# A helical minibinder for a Ruegeria CENP-V/GFA protein

The target is a CENP-V/GFA domain-containing protein from Ruegeria, and the sequence used may be just one domain of it. Its binding site combines strands, surrounding loops and short helical segments.

Target sequence: MQGHCLCGTIRYEVDPPVLSCVSCHCDSCRRQCAAPMTTYFGVRDGQWRWTGEPPKTFNSSPGVERSFCPNCGTPISFRSQAMSDVLHLYVATLEDPNQLQPTLHVAHEERLDWLKLDDDLPVCIGPDYTKVQPIS

Starting binder: GLLLSPAEARRRRRRARRERRRRKAEARAMIQQLQEELKQVRKEAKENGLEGDPEVQALIYRIKLQIMYLQMQL

A model of the two together, with the target as the first chain:
């Protein structure tokens, strides 16, 4: 799988399979991506590589490093210290974003009231992510 | 666009700030609880020679994933 930022400066390759693919509704993901929600997938180190310029990084909160293209601003990835061997990339930056589909909604309690999705996927409501609930 | 009165706008902002603070406090508390749980699971796995066991690794991954989702909210 291949992906890139809007301007093409940042490029990456990923060797499947991915570990996860989820849609996140949290306030921080919405702000980073300037979008009502975002969908990301996880890959282990060794499954991915930069094939263009690497993105610029910043620490958005304790234990979370986010990246973006410094030329066009596209959000690229995040890494959590809790999963230090996993990089998360955004589905929207894939060359073919339809090749991955989310299996789960997380931070569903932070979903914008006007965003209506009819995908029948299970939802996680924080702070207890051990429970999966169907969308009502 | 629909405009709120100044008083309505102030009330909505105050509520949104309170809700955000509450969610972050709950997330921090749950992170601490999960970090302790992860530490205990790893300790027990090491003591029983189960560090490579697929079920133990799946449990560790799930706990790490929960911590990550909570950290993303901060």

The 74-residue binder makes most of its contacts through the end of its second helix, which lies against target Tyr40, Phe78, Met83, His88 and Tyr129. All structures and effects on binding described here are computed, and none has been tested experimentally.

Each mutant is made from, and compared with, the working design, meaning the best binder so far. Changes are always to binder residues.

## Met30 to Leu and Met68 to Tyr

This mutant is predicted to bind much more weakly. Leu30, in the first helix, keeps methionine's contact with target Pro127. In the second helix, Tyr68 retains the packing on target Ser80, Met83 and His88, adding Phe78 and a hydrogen bond to His88. These gains do not explain the loss, though the rigid ring may fit less comfortably than flexible methionine.

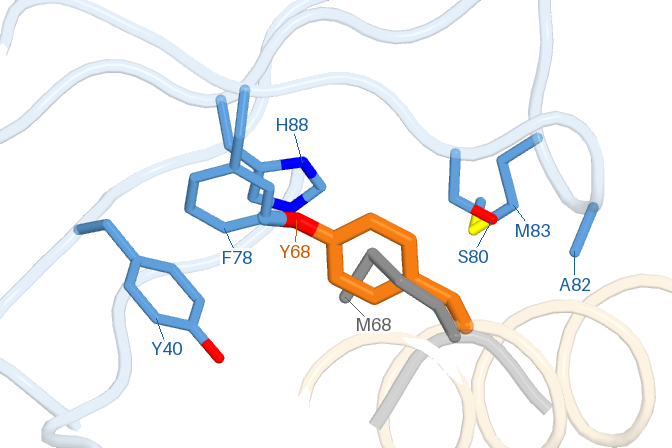
Met68 to Tyr beside target Phe78, Ser80, Met83 and His88, with the old side chain gray, the new one orange and target residues blue. These views use one predicted model apiece and draw its polar contacts as dashes; the discussion ignores those that don't recur across predictions.

## Leu70 to Asn and Leu74 to Phe

Little difference in binding is expected. Asn70 lies against target Pro127 and Tyr129 as leucine does, and its amide hydrogen-bonds to the Pro127 backbone, perhaps offsetting the lost hydrophobic surface. At the binder's tail, residue 74 only grazes the target in either form.

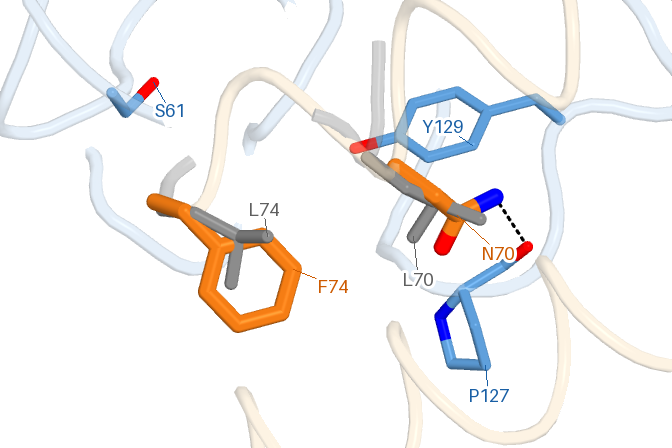
Leu70 to Asn and Leu74 to Phe, with target Ser61, Pro127 and Tyr129.

## Tyr69 to Phe and Gln71 to His

The modelled interface is about as good as before. Phe69 stays among target Tyr40, Val106 and Tyr129 and adds Val22 and Val132, suggesting that the hydroxyl is dispensable. His71 preserves glutamine's hydrogen bond to target Ser80, trading a backbone bond with Ser61 for packing on Val64.

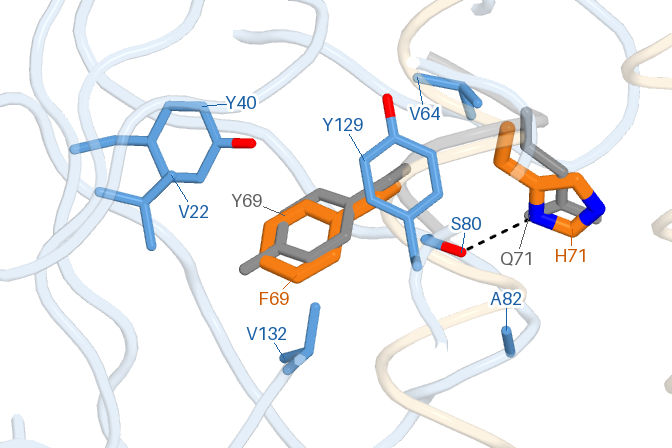
Tyr69 to Phe and Gln71 to His, with target Val22, Tyr40, Val64, Ser80 and Tyr129.

## Lys64 to Trp and Tyr69 to Trp

Together these changes are expected to hurt badly. Trp64 rests on target Met83, like lysine. Trp69, however, leaves target Tyr40 and Val106 for Ala107, Gly126 and Pro127, while binder Leu70 and Gln73 lose their hold on target Tyr129. The double ring may be too large for the tyrosine's place.

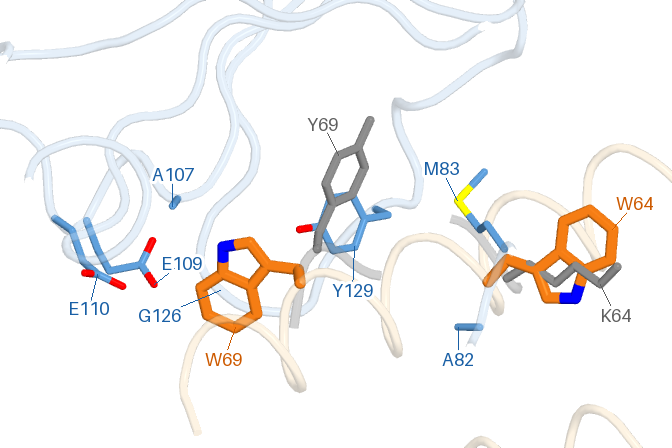
Lys64 to Trp and Tyr69 to Trp, with target Met83, Ala107, Gly126 and Tyr129.

## Arg23 to Asn and Gln71 to Ile

Predicted binding weakens. Arg23, in the first helix, only brushes target Glu109 and Glu110, and asparagine makes no lasting contact. The likelier cost is at 71, where nonpolar isoleucine sits loosely and loses both of glutamine's hydrogen bonds, to target Ser61 and Ser80.

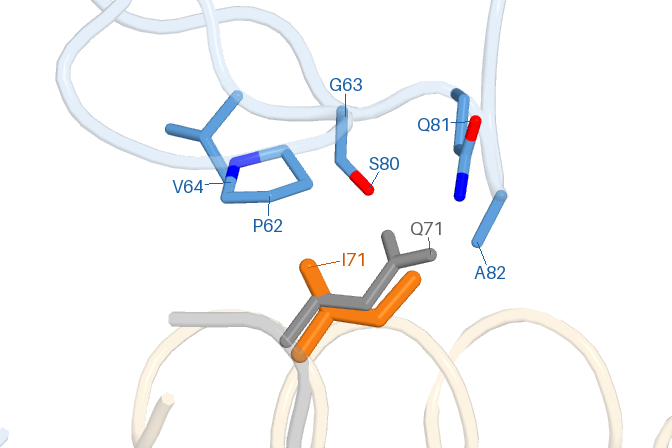
Gln71 to Ile, with target Pro62, Gly63, Val64 and Ser80.

## Lys64 to Val and Met68 to Leu

The modelled interface deteriorates sharply, and the binder cannot be placed reliably on the target. Both original residues pack on target Met83, with Met68 also reaching Ser80 and His88. Shorter, branched replacements may fit poorly, but there are no dependable contacts to confirm this.

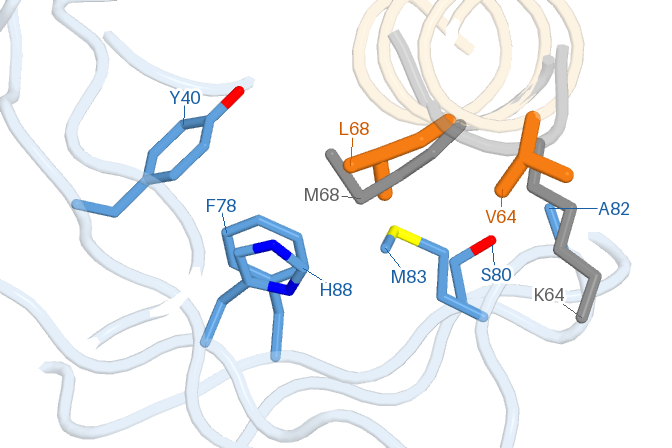
Lys64 to Val and Met68 to Leu, with target Ser80, Met83 and His88.

## Leu65 to Thr and Gln71 to His

This pair is predicted to bind more tightly. Whereas Leu65 packs on target Met83, Thr65 meets Pro134 and Ile135 near the target's C-terminus and hydrogen-bonds to the Ile135 backbone. His71 keeps the bond to target Ser80 and packs on Gly63 and Val64. His71 brought no gain alongside Phe69, which hints that threonine matters, though it is never tested alone. Both changes enter the working design.

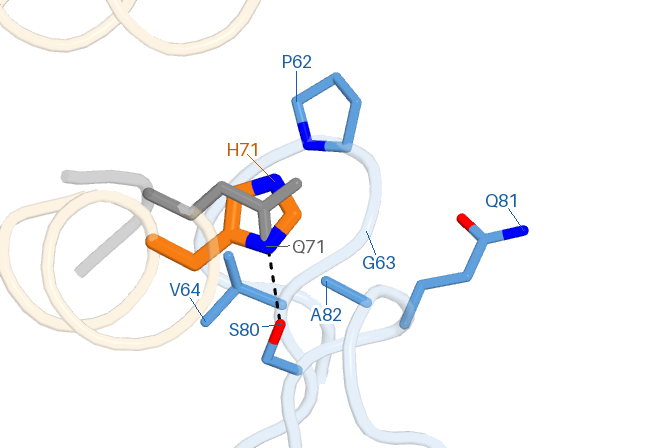
Gln71 to His, with target Gly63, Val64 and Ser80.

## Tyr61 to Lys and Lys64 to Tyr

Predicted binding hardly moves. Lys61 gives up tyrosine's packing on target Met83, Ile135 and Ser136, while Tyr64 settles on target Ala82, which lysine only skims. One ring's gain may balance the other's loss.

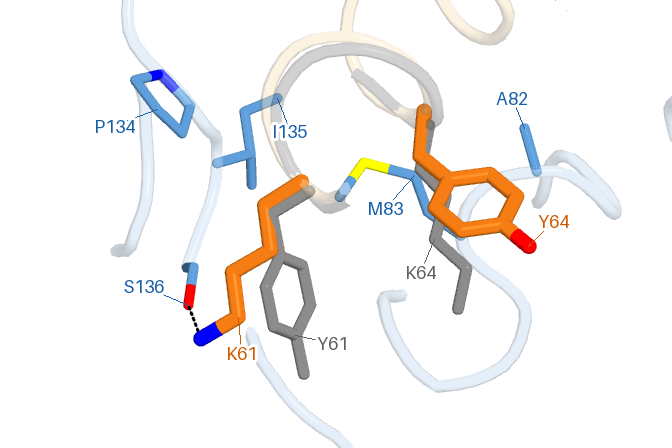
Tyr61 to Lys and Lys64 to Tyr, with target Ala82, Met83, Ile135 and Ser136.

## Met68 to Gln and Tyr69 to Phe

No real change is expected. Glutamine, unbranched near the backbone and flexible like methionine, still packs on target Ser80, Met83 and His88, exchanging the Phe78 contact for a hydrogen bond to Tyr40. Phe69 keeps target Val22, Val106 and Tyr129 but loses Tyr40 and Val132.

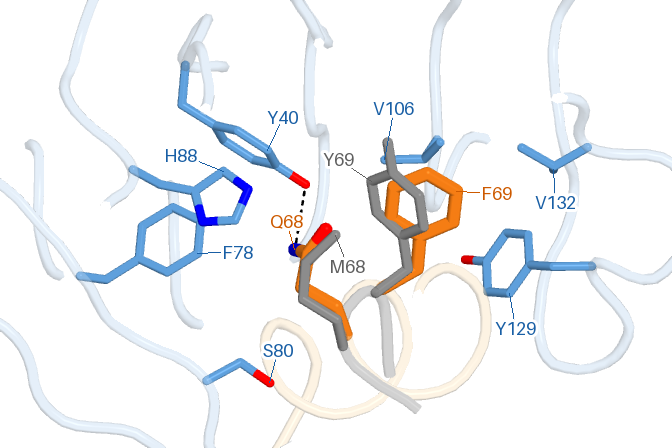
Met68 to Gln and Tyr69 to Phe, with target Tyr40, Ser80, His88 and Tyr129.

## Thr65 to Ile and His71 to Ile

Much weaker binding is predicted for this mutant. Ile65 shifts to target Met83 and Val132, losing the bond to the Ile135 backbone. Ile71 packs only on target Val64 and cannot bond to Ser80. Both positions appear to benefit from a polar group that isoleucine lacks.

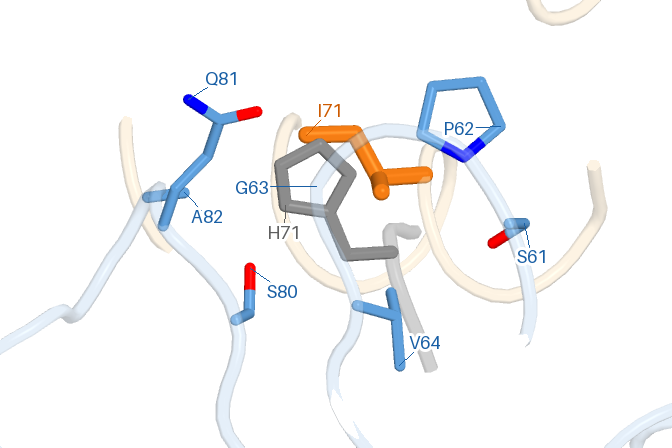
His71 to Ile, with target Gly63, Val64 and Ser80.

## Lys24 to Leu and Tyr61 to Phe

These changes are expected to hurt. Leu24 loses lysine's hydrogen bond to target Ser28, and binder Arg20 and Arg23 also lose their packing on the target. Phe61 keeps target Met83 but swaps Ile135 and Ser136 for Leu19. Since Lys61 was tolerated in another pair, the first helix's loosened grip may be the larger cost.

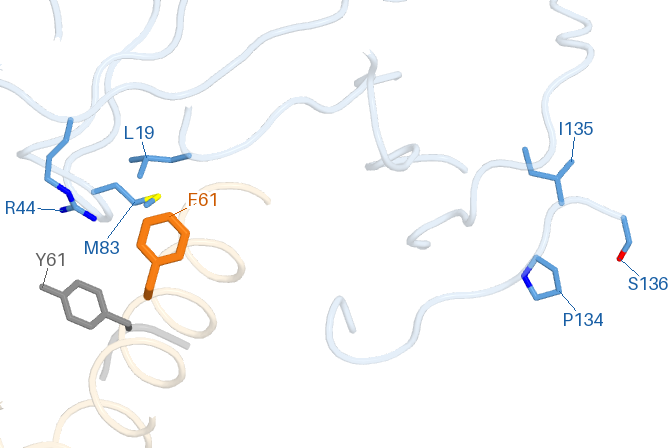
Tyr61 to Phe, with target Leu19, Met83, Ile135 and Ser136.

## Gln73 to Trp and Leu74 to Asp

A large drop in binding is predicted. Gln73 packs on target Cys26, Ala107 and Tyr129, hydrogen-bonds to Tyr129 and makes a backbone bond with Ser28. Trp73 replaces all this with packing on target Gly126, probably because it is too bulky for the space. Asp74 remains as loosely engaged as leucine.

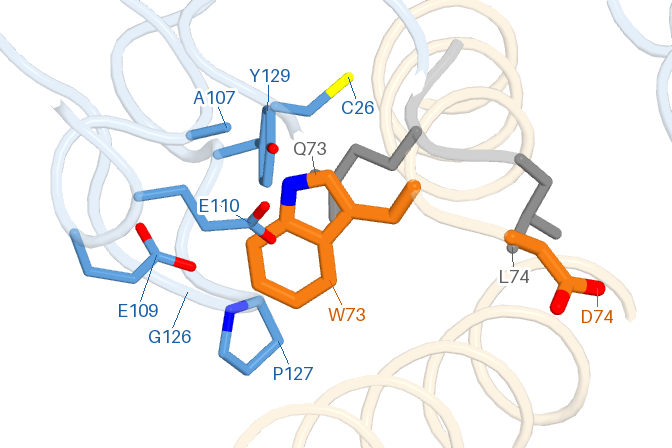
Gln73 to Trp and Leu74 to Asp, with target Cys26, Ala107, Gly126 and Tyr129.

## Gln73 to Glu and Leu74 to Met

The modelled interface holds roughly steady. Glutamate has glutamine's shape and keeps the hydrogen bond to target Tyr129, but brings negative charge near Glu109 and Glu110. Met74 gains packing on target Pro62 and a backbone bond with Ser28, which may offset that repulsion.

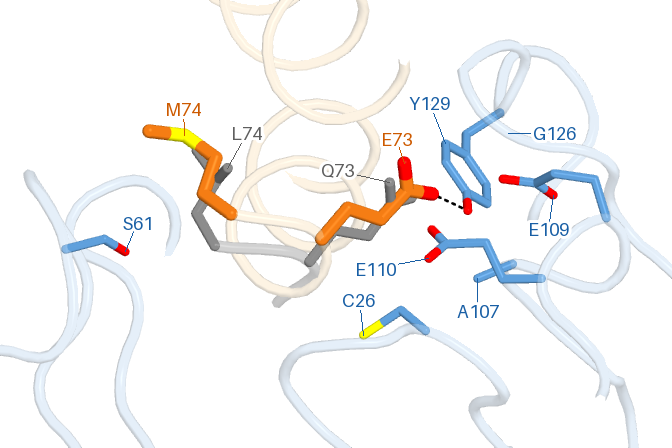
Gln73 to Glu and Leu74 to Met, with target Ser61, Glu109, Glu110 and Tyr129.

## Arg23 to Leu and Met72 to His

This combination is expected to help. His72 keeps methionine's packing on target Cys29, Tyr40 and Phe78 and its backbone bond with Arg66, and adds packing and a hydrogen bond to His88. A compact polar ring plausibly suits this aromatic pocket. Leu23 still touches target Glu110 but loses arginine's bond to the Glu109 backbone. Their separate effects are unknown, and both join the working design.

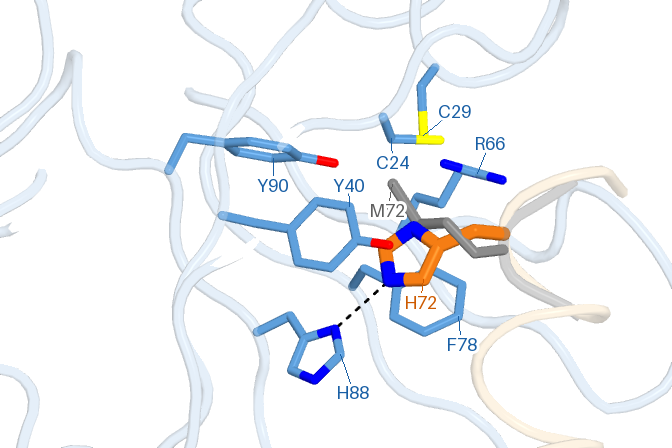
Met72 to His, with target Cys29, Tyr40, Phe78 and His88.

## Arg62 to Val and His72 to Trp

The mutant is predicted to bind more weakly. Val62 retains little of arginine's contact with target Pro134. Trp72 reaches further, to target Val22, Cys24 and Val106, but loses the His88 hydrogen bond. It may also crowd its neighbors, since binder Tyr69 leaves target Tyr40 and binder His71 leaves target Phe78.

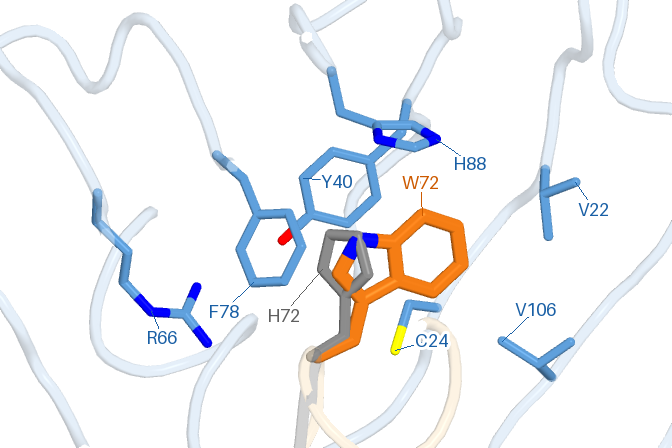
His72 to Trp, with target Val22, Tyr40, Phe78, His88 and Val106.

## Gln73 to Leu and Leu74 to Tyr

Here the modelled interface deteriorates. Leu73 packs on target Cys26, Ala107 and Tyr129 but cannot make glutamine's hydrogen bonds to Glu110 and Tyr129. Tyr74 packs on target Ser61 and Pro62, losing the backbone bonds that Leu74 now makes with Ser60 and Ser61. Added packing seems a poor substitute for these bonds.

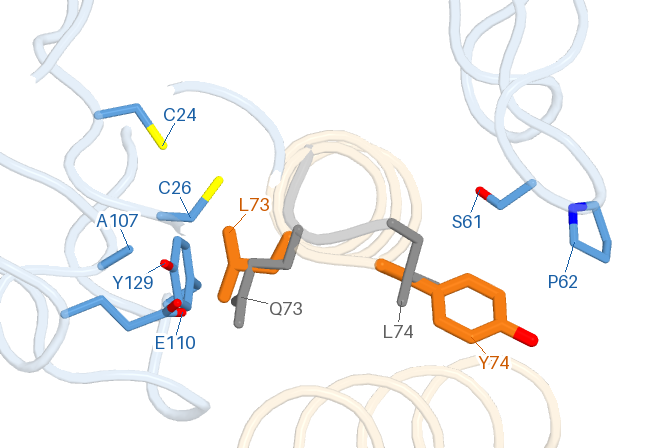
Gln73 to Leu and Leu74 to Tyr, with target Ser61, Pro62, Glu110 and Tyr129.

## Thr65 to Tyr and His72 to Trp

Predicted binding falls steeply. Trp72 again loses the hydrogen bond to target His88. Tyr65 packs on target Met83 and Pro134 and bonds to Ser20 instead of the Ile135 backbone. The loss exceeds that of the other Trp72 mutant, suggesting that a long side chain cannot do threonine's job.

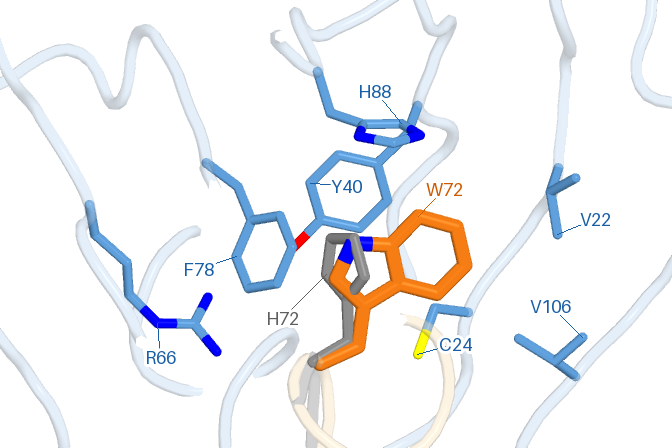
His72 to Trp, with target Cys24, Tyr40, Phe78 and His88.

## Arg62 to Ala and Tyr69 to His

Weaker binding is expected from this pair. Ala62 no longer reaches target Pro134. Tyr69 packs on target Val22, Tyr40, His88, Tyr129 and Val132, whereas His69 keeps only Tyr129. Histidine is probably too small and polar for this largely hydrophobic patch.

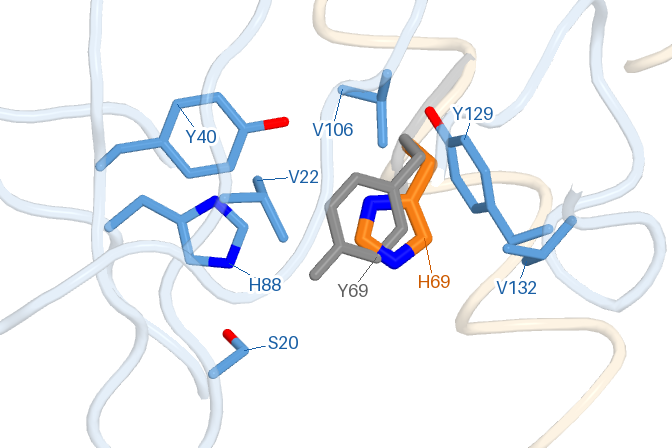
Tyr69 to His, with target Val22, Tyr40, His88, Tyr129 and Val132.

## The resulting design

The best design carries Arg23 to Leu, Leu65 to Thr, Gln71 to His and Met72 to His. It is predicted to bind much more tightly than the starting binder, and its interface is modelled with confidence.

Final binder: GLLLSPAEARRRRRRARRERRRLKAEARAMIQQLQEELKQVRKEAKENGLEGDPEVQALIYRIKTQIMYLHHQL

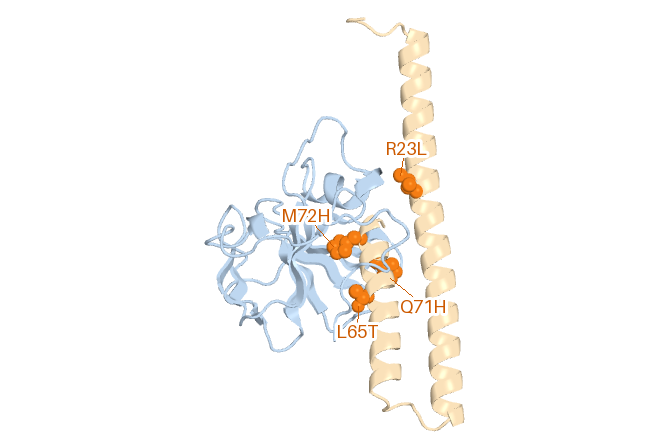
The whole final complex, with the target pale blue, the binder pale orange and side chains that differ from the start as orange spheres.

## What the target wants from a binder

Because every mutant carries two changes, preferences at single positions are inferences. The end of the binder's second helix carries the interface, and there the predictions favor closely fitting side chains with hydrogen-bond partners. These are threonine at 65 for the target Ile135 backbone, histidine or glutamine at 71 for target Ser80, and histidine at 72 for target His88. Position 73 suits glutamine, or glutamate, bonded to target Tyr129.

Between these, the predictions favor flexible methionine or glutamine at 68, against target Met83 and His88, and tyrosine or phenylalanine at 69, against target Val22 and Tyr129. Binder Lys24, near target Asp27 and Ser28, and binder Arg62, on target Pro134, seem worth keeping, while position 70 looks more forgiving.

The predictions argue against tryptophan at 69, 72 or 73, histidine at 69, tyrosine or leucine at 68, and isoleucine or tyrosine at 65. They also disfavor nonpolar residues at 71 or 73, even where packing increases.